# Fitting an antibody to an anti-sigma factor antagonist

A binder that meets both acidic and hydrocarbon side chains has two chemical problems to solve. Charged groups need partners to replace the water they lose, while nonpolar groups need a close-fitting cover. The site considered here, on an anti-sigma factor antagonist from Actinomycetes, poses both problems, with aspartate-bearing loops beside helices that expose isoleucine and valine.

Target sequence: MSPLTTTHHATATGPVLRVGGDLDYEHAPALREHVERVVLTPGQCLTVDLSDLQFCDSSGITALLAARRHTQAAGAALVLAHVPANTLRILAIVGLDQVFTIHPGSGTV

Starting antibody Fv, heavy and light variable domains: VH: EVQLVESGGGLVQPGGSLRLSCAASGFTFSSYFMSWVRQAPGKGLEWVSLIRSDGDRSYYADSVKGRFTISRDNSKNTLYLQMNSLRAEDTAVYYCARDISDYAPRAFDVWGQGTLVTVSS VL: DIQMTQSPSSLSASVGDRVTITCQASQDILIFLNWYQQKPGKAPKLLIYDASNLHTGVPSRFSGSGSGTDFTFTISSLQPEDIATYYCQQGDSSISTFGQGTKVEIK

The predicted pose of the binder on its target:
């Protein structure tokens, strides 16, 4: 199985969390656990960078929603960046492309 | 016409092995996720395994992990299920199923007719 | 695992009756819920995908609705050829799960 990889680093406007590999039922808990470890202060923006994401199913989408809920509870915002075309299709099917803030240029490739 | 045809079922002793095949025709096999779904006599449907379109990843129900191996040969338009260490509870009709989506698993839109596997002493 | 609970397990109805089957997921699956028909001795057939979309060639008397955890499948006017077992299934996951099935018979 391709493992899920999650790493983060700080920037001037907030942390950037890079997510790669497979975001599915088996690996969604690891994303949720990592998001809980990211330090967030009110007014910051957590950028979730999906440029290395290889696969995402409905469990993966639910985990991204949980991440958004967590950042909102911390008084922060969440932005999805570099969303793969296939993941953007799934988001659009459920209308969540209107719920998430998605950086321009997502879905290109 | 889109078709899936399973073969390789039969009677096997507990602890034995059997290899199922599913021949695909009428569509671009290499573009689709494929699954095996089984149904014990008089029972409901149980998903068994899924393989991605290029064969790079495979997924298994807990009930078969470590005993069954799904594979595909895209050059032959054929899906396989190698079943080892068979148990009585593996007795079922085994269906080959195509996923409707070419990018993520969603629904099974094409099914074969099934092949019966009986595990009995 | 995501558990799918179907109700009822069986039903009898007359030709022309409205038939309703429900499916409940043990956790939020958004709209990723499918419905299949299986006639005796035959392979399952996809009727509805993503909660409410009719698959190609499926008669309009079949419909589905719901989101989250609670889903409904409806036959608006039961026909003799609709005698079958109906299954819900959550898809788009590395572990797909079927409901236990609902057997529909004609009185």
């Amino acid at each position: 199985m391709s493992p899920l990889t999650t790493t983060h680093h700080a920037t001037a406007t907030g942390p950037v969390l890079r997510v790669g590999g497979d975001l599915d039922y088996e690996h969604a808990p690891a994303l949720r656990e990592h998001v809980e470890r990211v330090v967030l202060t009110p007014g910051q923006c957590l950028t979730v960078d999906l440029s290395d994401l290889q696969f995402c199913d409905s469990s993966g989408i639910t985990a991204l929603l949980a991440a958004r809920r967590h950042t909102q509870a911390a008084g922060a915002a969440l932005v999805l960046a570099h969303v793969p075309a296939n993941t953007l299709r799934i988001l659009a099917i459920v209308g969540l492309d209107q719920v998430f803030t998605i950086h321009p240029g997502s879905g290109t490739v | 016409e889109v078709q899936l045809v399973e073969s390789g079922g039969g009677l096997v002793q507990p602890g034995g092995s059997l290899r199922l095949s599913c021949a695909a025709s009428g569509f671009t096999f290499s573009s689709y996720f494929m699954s095996w779904v089984r149904q014990a006599p008089g029972k409901g449907l149980e998903w068994v395994s899924l393989i991605r379109s290029d064969g790079d990843r495979s997924y298994y129900a807990d009930s078969v992990k470590g005993r069954f191996t799904i594979s595909r040969d895209n050059s032959k338009n054929t899906l396989y299920l190698q079943m080892n260490s068979l148990r009585a509870e593996d007795t079922a009709v085994y269906y080959c199923a195509r996923d409707i989506s070419d990018y993520a698993p969603r629904a099974f839109d094409v099914w074969g007719q099934g092949t019966l596997v009986t595990v009995s002493s | 695992d995501i558990q799918m609970t179907q109700s009822p397990s069986s039903l009898s109805a007359s030709v022309g009756d409205r038939v309703t089957i429900t499916c409940q997921a043990s956790q939020d699956i958004l709209i990723f819920l499918n419905w299949y028909q299986q006639k005796p001795g035959k392979a399952p057939k996809l009727l509805i995908y993503d909660a409410s979309n009719l698959h190609t060639g499926v008669p309009s008397r079949f419909s589905g609705s719901g989101s989250g955890t609670d889903f409904t499948f409806t036959i608006s006017s039961l026909q003799p050829e609709d005698i079958a077992t109906y299954y819900c299934q959550q898809g788009d996951s590395s572990i797909s799960t079927f409901g236990q099935g609902t057997k529909v018979e004609i009185k």

All structures and changes in binding described here come from computation, and none from measurement. Residues are numbered sequentially along each chain, not by an antibody convention. Each variant is built on the current lead, the best design so far, and compared with it.

## Light-chain Ser94Asp

Light-chain Ser94, in CDR-L3, forms a backbone hydrogen bond with target Asp57. With aspartate here, predicted affinity falls sharply, and the model cannot place the antibody reliably. Repulsion between neighboring carboxylates is a likely cause. The starting design remains the current lead.

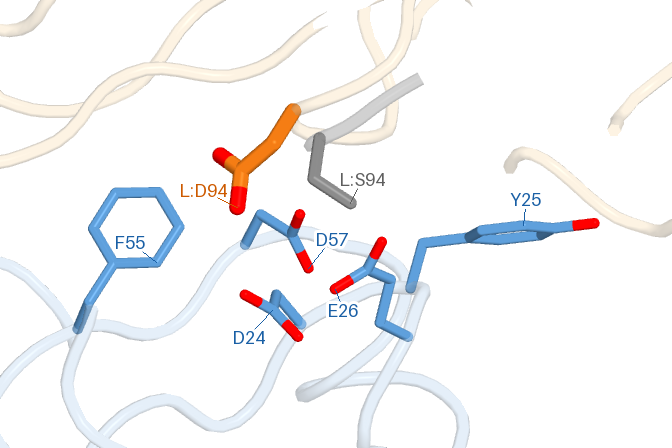
Light-chain Ser94Asp near target Asp24, Glu26 and Asp57, with the old side chain in gray, the new one in orange and target residues in blue. In every panel, a dashed line is a polar contact in that particular model; the discussion ignores those that don't recur across predictions.

## Heavy-chain Tyr103Asn

In CDR-H3, heavy-chain Tyr103 lies against target Asn86, Arg89 and Ile90. The asparagine variant is expected to be a much weaker binder and is discarded. No dependable binding geometry emerges, plausibly because a short amide cannot cover the helical surface that the ring spans.

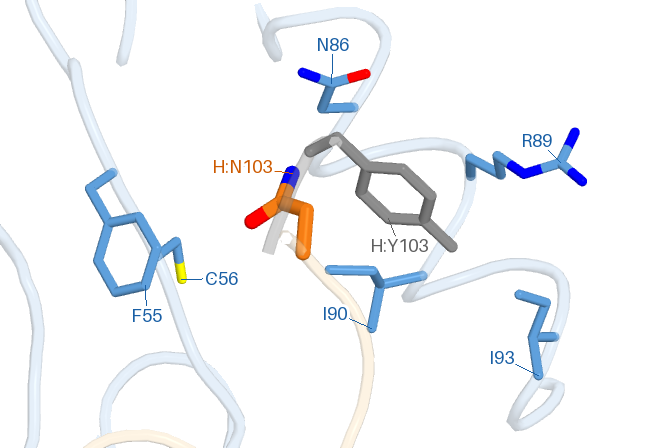
Heavy-chain Tyr103Asn beside target Asn86, Arg89 and Ile90.

## Heavy-chain Phe33Met/Tyr59Phe and light-chain Phe32Asp

Heavy-chain Phe33 rests against target Phe55, while heavy-chain Tyr59 grazes target Asp22, Asp24 and Phe55. Light-chain Phe32 covers target Ser58, Ile90, Ile93 and Val94. By the model, this variant is far less likely to bind, and its position on the target is uncertain. Placing a carboxylate against a nonpolar patch is probably costly, although any of the three mutations could contribute.

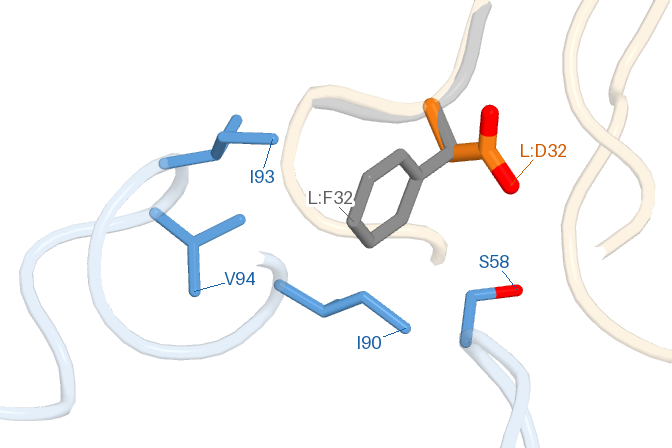
Light-chain Phe32Asp, overlaid on the earlier design's pose, with target Ser58, Ile90, Ile93 and Val94.

## Heavy-chain Ala104Gly and light-chain Ile95Pro

Heavy-chain Ala104 makes marginal contact with target Phe55, Cys56 and Ile90, and light-chain Ile95 leans on target Tyr25. Predicted affinity falls steeply, leaving no trustworthy complex to inspect. Glycine adds backbone freedom and proline restricts it, so either could disturb its CDR3 loop. The starting design stands.

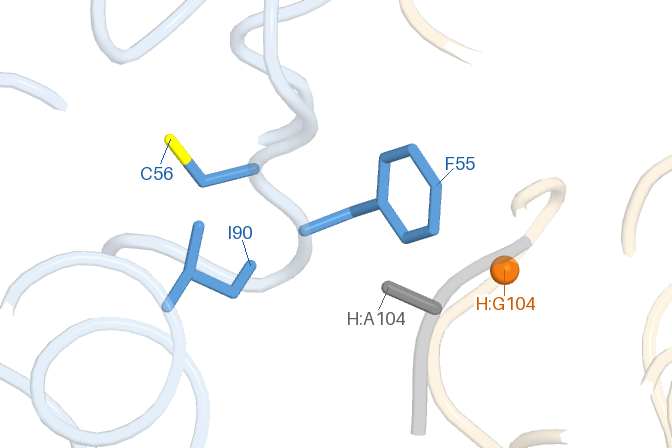
Heavy-chain Ala104Gly, overlaid on the earlier design's pose, near target Phe55, Cys56 and Ile90.

## Heavy-chain Asp56Gly and light-chain Asp92His

Heavy-chain Asp56, in CDR-H2, has no persistent target contact. Light-chain Asp92 sits against target Ser58 and hydrogen-bonds to it, partly backbone to backbone. Predicted affinity rises greatly, and this variant becomes the current lead.

Light-chain His92 contacts both target Ser58 and Ser59, bonding to their backbones and keeping a side-chain hydrogen bond to Ser58. Heavy-chain Gly56 stays clear of the target, but neighboring Arg57 gains salt bridges to target Asp24 and Glu26. Light-chain Asp1 and Leu30 lose touch with target Tyr25 and Ile61, respectively. Both mutations remove negative charge facing an acidic site, so both may help.

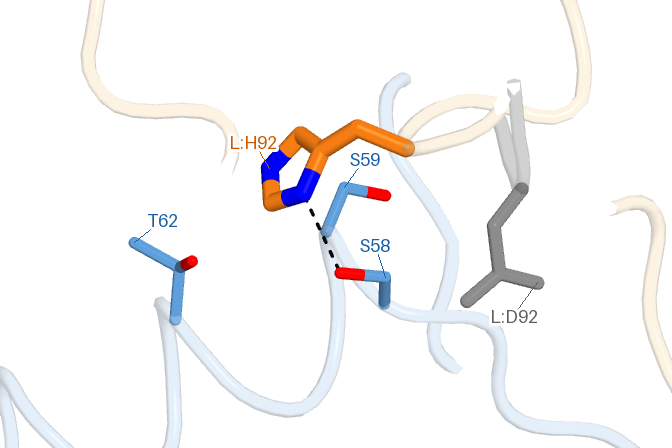
Light-chain Asp92His with target Ser58, Ser59 and Thr62, the old binder overlaid on the new pose.

## Heavy-chain Arg52Tyr

Heavy-chain Arg52, in CDR-H2, forms a salt bridge with target Asp22 and lies against target Phe55. A much weaker binder is expected with tyrosine, so arginine stays. The ring preserves the Phe55 contact but cannot replace the salt bridge, and heavy-chain Arg57 also loses its bridges to target Asp24 and Glu26. The position appears to need charge as well as bulk.

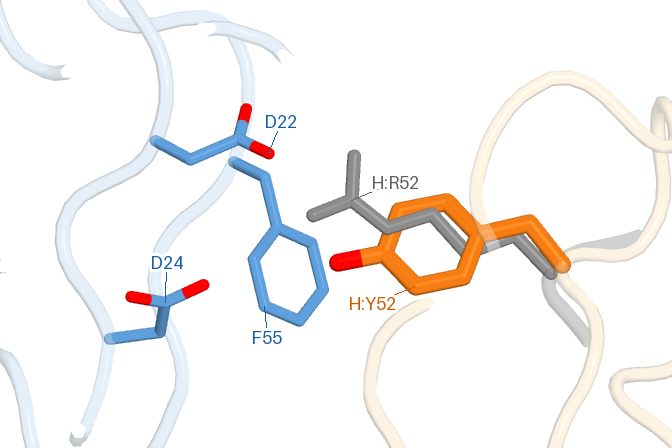
Heavy-chain Arg52Tyr near target Asp22, Asp24 and Phe55.

## Light-chain Ser93Arg

Light-chain Ser93 touches target Tyr25. The arginine variant is less likely to bind, by the model, and is set aside. Arginine still meets Tyr25 but finds no salt bridge, while light-chain Ile2 loses that ring and heavy-chain Tyr59 loses a hydrogen bond to target Asp24. Positive charge without a partner seems not to repay the disturbance.

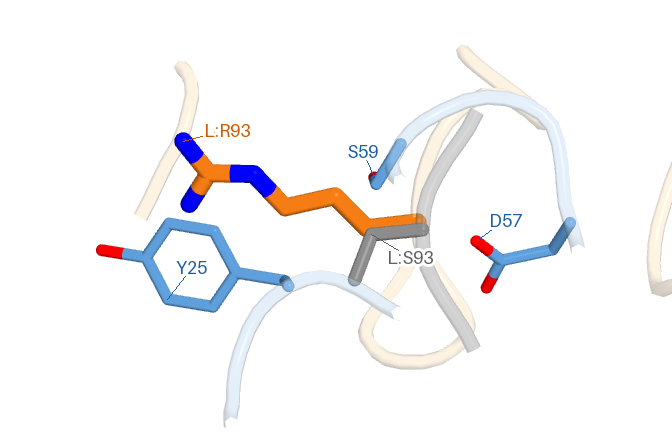
Light-chain Ser93Arg with target Tyr25, Asp57 and Ser59.

## Heavy-chain Tyr59Leu and light-chain Ser94Tyr

In the current lead, heavy-chain Tyr59 hydrogen-bonds to target Asp24, and light-chain Ser94 bonds to target Asp57 through both backbone and side chain. Replacing them brings a large fall in predicted affinity.

Heavy-chain Leu59 now touches target Phe55. Light-chain Tyr94 reaches target Asp24, Phe55 and Glu26, but keeps only the backbone bond to Asp57. Heavy-chain Arg52 and Arg57 lose their bridges to target Asp22 and Asp24, respectively. The new contacts apparently displace a more valuable polar network, and neither mutation is kept.

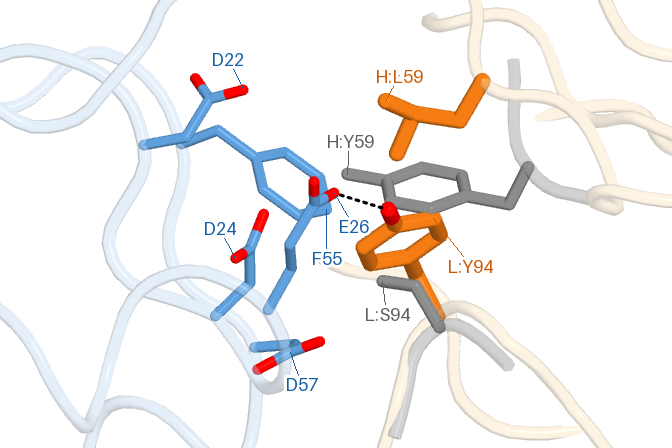
Light-chain Ser94Tyr and heavy-chain Tyr59Leu among target Asp22, Asp24, Glu26, Phe55 and Asp57.

## Light-chain Phe32Val/His92Ile

Light-chain Phe32 covers target Ser58, Ile93 and Val94, while light-chain His92 engages target Ser58 and Ser59. The model makes this pair far less likely to bind, and the current lead is unchanged. Valine only brushes Ser58 and Val94. Isoleucine retains the backbone bonds but cannot form histidine's side-chain hydrogen bond. Lost nonpolar cover and lost polar bonding may both matter.

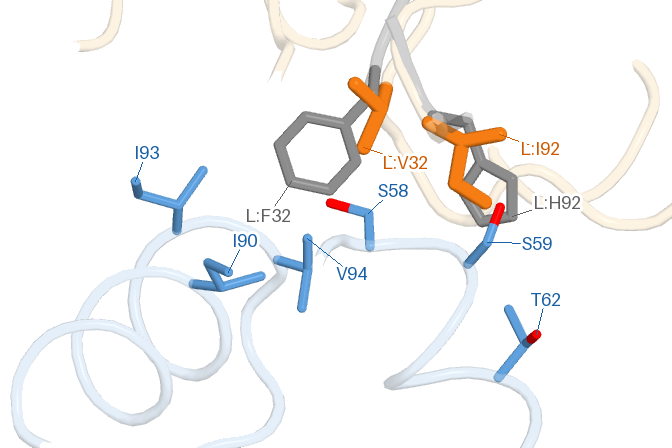
Light-chain His92Ile and Phe32Val with target Ser58, Ser59, Ile93 and Val94.

## Heavy-chain Arg52Val/Arg106Gly and light-chain Gln27Arg

Heavy-chain Arg52 engages target Asp22 and Phe55, heavy-chain Arg106 touches target Ile93, and light-chain Gln27 hydrogen-bonds to target Tyr25. Predicted affinity falls heavily, so all three are retained.

Heavy-chain Val52 scarcely reaches Phe55, heavy-chain Gly106 leaves the interface, and light-chain Arg27 meets Tyr25 without the hydrogen bond. As with Arg52Tyr, heavy-chain Arg57 loses target Asp24 and Glu26. The repetition suggests that Arg52 helps position its fellow arginine.

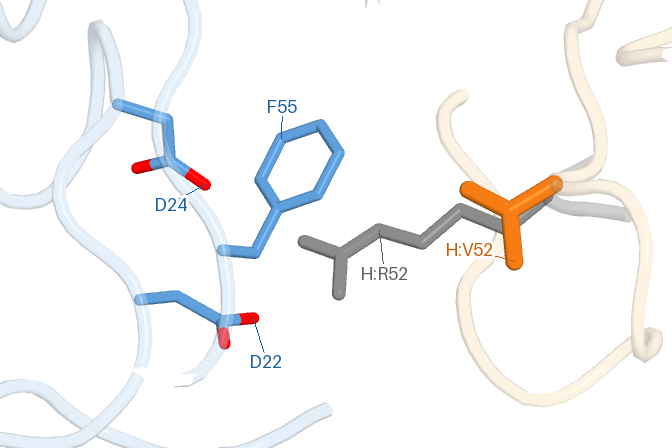
Heavy-chain Arg52Val near target Asp22, Asp24 and Phe55.

## Heavy-chain Tyr103Gln and light-chain Leu30Trp

Heavy-chain Tyr103 spans target Asn86, Arg89 and Ile90, and light-chain Leu30, in CDR-L1, touches target Val94. This combination is expected to bind much more weakly and is dropped. Heavy-chain Gln103 misses Arg89. Light-chain Trp30 reaches target Leu96 as well as Val94, but light-chain Phe32 loses target Ile93. The tyrosine ring may again be missed, or tryptophan may crowd the light-chain loop.

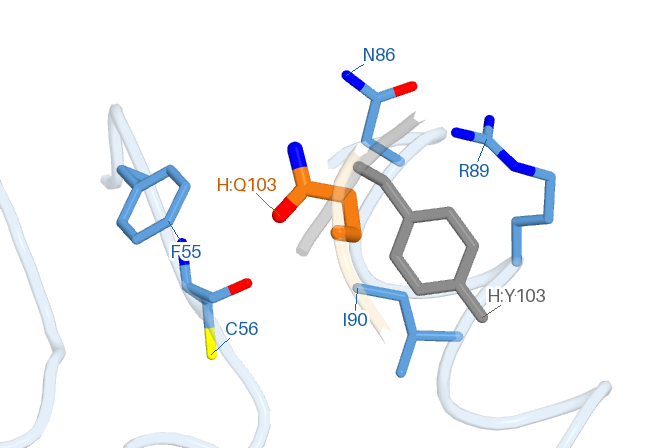
Heavy-chain Tyr103Gln with target Asn86, Arg89 and Ile90, the old binder overlaid on the new pose.

## Light-chain Leu30Gln

Light-chain Leu30, the neighbor of target Val94, now changes alone. Predicted affinity falls markedly, and leucine stays. Glutamine gains a hydrogen bond to target Thr62 but gives up Val94. An amide already bonds well to water, so the new bond probably recovers little of what the lost nonpolar contact provides.

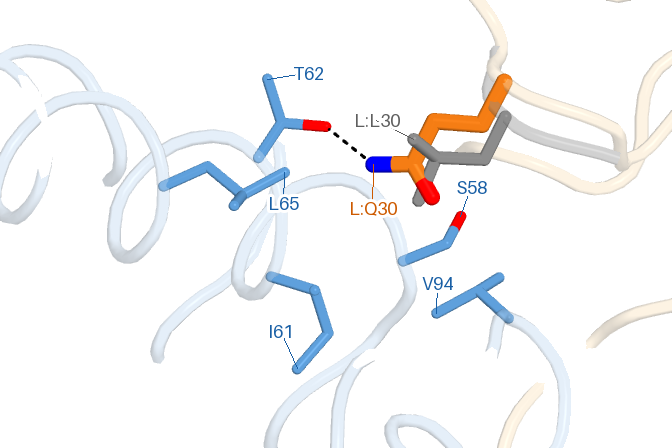
Light-chain Leu30Gln near target Ile61, Thr62 and Val94.

## Heavy-chain Ala104Phe

In the current lead, heavy-chain Ala104 touches target Asp57 and Ile90. The phenylalanine variant is expected to be a stronger binder and takes over as the current lead. Its ring lies against target Ile90 and Ile93, and light-chain Leu30 regains target Ile61. Burying more hydrocarbon apparently outweighs the loss of a salt bridge between heavy-chain Asp102 and target Arg89.

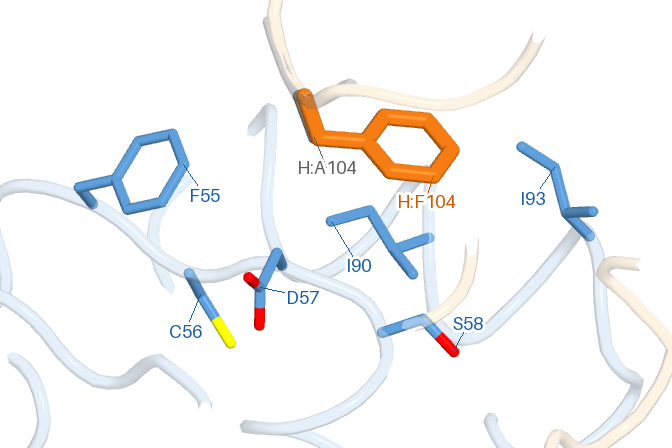
Heavy-chain Ala104Phe with target Phe55, Asp57, Ile90 and Ile93.

## Heavy-chain Arg57Ile/Tyr59Glu and light-chain His92Phe

Heavy-chain Arg57 forms salt bridges with target Asp22, Asp24 and Glu26, and heavy-chain Tyr59 bonds to Asp24. Light-chain His92 holds target Ser58 and Ser59. Binding becomes far less likely by the model, which settles on no reliable arrangement. Removing a cation and adding an anion beside the acidic cluster plausibly hurts, as may losing histidine's polar ring. None of these mutations is carried forward.

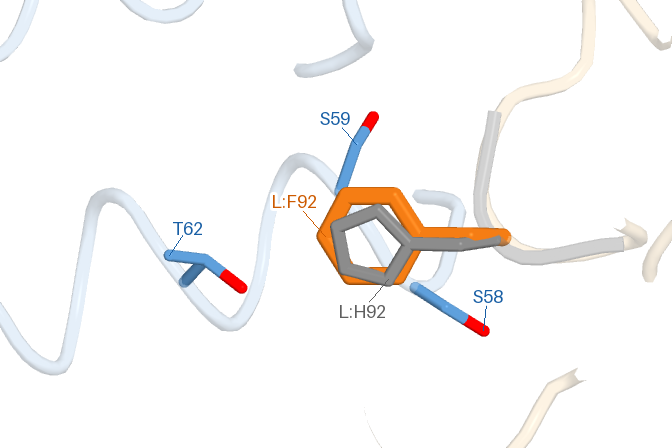
Light-chain His92Phe beside target Ser58, Ser59 and Thr62.

## Heavy-chain Phe104Tyr/Pro105Asp and light-chain Leu30Gln

Heavy-chain Phe104 covers target Ile90 and Ile93, heavy-chain Pro105 meets target Phe55 and Asp57, and light-chain Leu30 touches target Ile61 and Val94. Predicted affinity falls sharply, with no credible docking geometry, and the variant is rejected. Leu30Gln is already unfavorable alone, and the new aspartate may repel target Asp57. The result therefore says little about tyrosine at heavy-chain position 104.

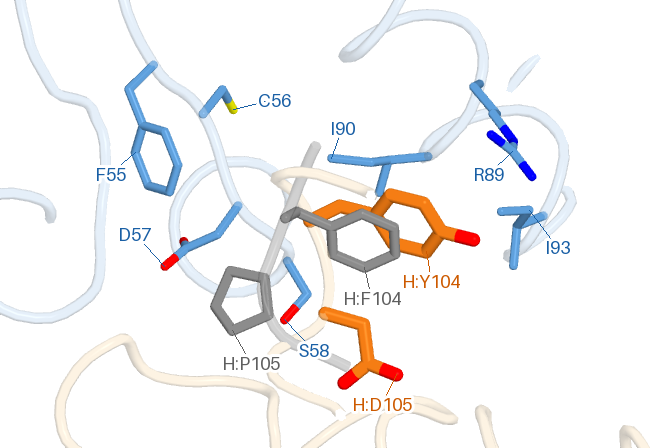
Heavy-chain Phe104Tyr and Pro105Asp near target Phe55, Asp57, Ile90 and Ile93.

## Heavy-chain Asp54Ser

Heavy-chain Asp54 lies in CDR-H2 without a lasting target contact. Predicted affinity is essentially unchanged, and the current lead keeps its aspartate. Serine makes no lasting contact either, suggesting that removing an acid this far from the target does little by itself.

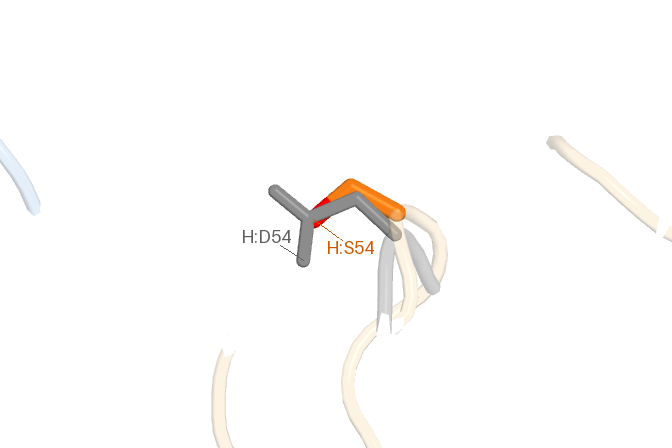
Heavy-chain Asp54Ser, with no target residue close enough to draw.

## Heavy-chain Tyr103His and light-chain Leu30Lys

Heavy-chain Tyr103 rests on target Asn86, Arg89 and Ile90, and light-chain Leu30 on target Ile61 and Val94. The variant is expected to be a far weaker binder and is not retained.

Heavy-chain His103 hydrogen-bonds to Asn86 and Arg89 but loses Ile90. Light-chain Lys30 keeps leucine's contacts and bonds to target Ser58 and Thr62, while light-chain Ile31 loses Val94. The added hydrogen bonds probably cannot offset reduced nonpolar cover and the cost of partly burying a charge.

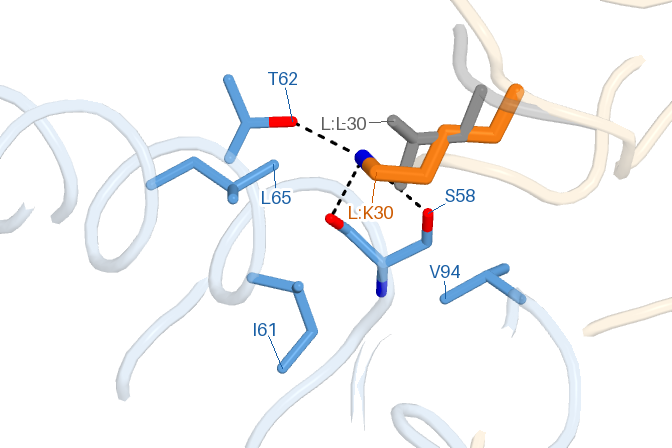
Light-chain Leu30Lys with target Ser58, Ile61, Thr62 and Val94.

## Heavy-chain Asp54Ser/Gly55Asn and light-chain Gly91Ser

Heavy-chain Asp54 and Gly55 and light-chain Gly91 all lack consistent contact with the target. Predicted affinity rises, making this variant the current lead. The replacements also stay out of contact, so the interface does not explain the gain. Asp54Ser is neutral alone, which points to one or both glycine replacements, or the combination, perhaps through steadier loops.

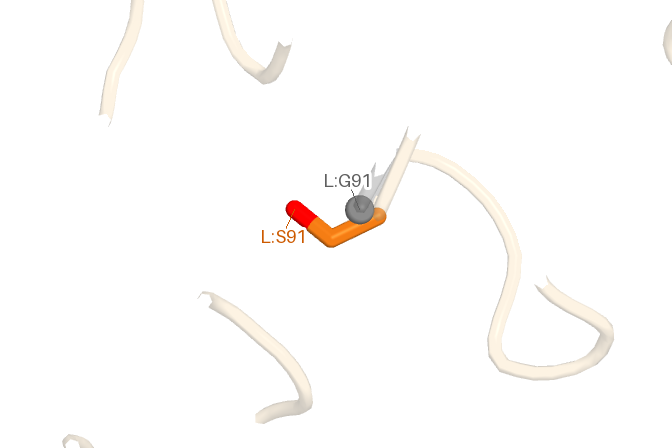
Light-chain Gly91Ser, with no target residue near enough to show.

## What this target asks of a binder

The best design overall carries heavy-chain Asp54Ser/Gly55Asn/Asp56Gly/Ala104Phe and light-chain Gly91Ser/Asp92His. It is expected to be a much stronger binder than the starting antibody, and its interface is modelled with confidence.

Final sequence: VH: EVQLVESGGGLVQPGGSLRLSCAASGFTFSSYFMSWVRQAPGKGLEWVSLIRSSNGRSYYADSVKGRFTISRDNSKNTLYLQMNSLRAEDTAVYYCARDISDYFPRAFDVWGQGTLVTVSS VL: DIQMTQSPSSLSASVGDRVTITCQASQDILIFLNWYQQKPGKAPKLLIYDASNLHTGVPSRFSGSGSGTDFTFTISSLQPEDIATYYCQQSHSSISTFGQGTKVEIK

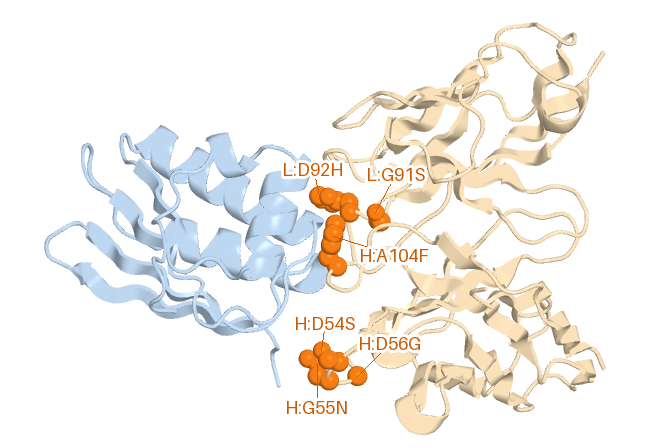
The whole final complex, with the target in pale blue, the binder in pale orange and side chains that differ from the start as orange spheres.

At the acidic cluster of target Asp22, Asp24 and Glu26, the predictions favor arginines at heavy-chain positions 52 and 57, supported by the hydroxyl of heavy-chain Tyr59. Heavy-chain Phe33, Arg52 and Pro105 surround target Phe55. Target Asp57, Ser58 and Ser59 are best served by hydrogen-bonding side chains, a small serine at light-chain position 94 and histidine at 92. Light-chain Ile2, Gln27 and Ser93 meet target Tyr25.

Across the helices, the predictions favor nonpolar cover: heavy-chain Tyr103 and Phe104 and light-chain Phe32 over target Ile90, Ile93 and Val94, with light-chain Leu30 against Ile61 and Val94. They disfavor placing carboxylates near the target's acids, removing the paired arginines, shrinking the aromatic side chains, and trading a fitted hydrophobic contact for extra hydrogen bonds.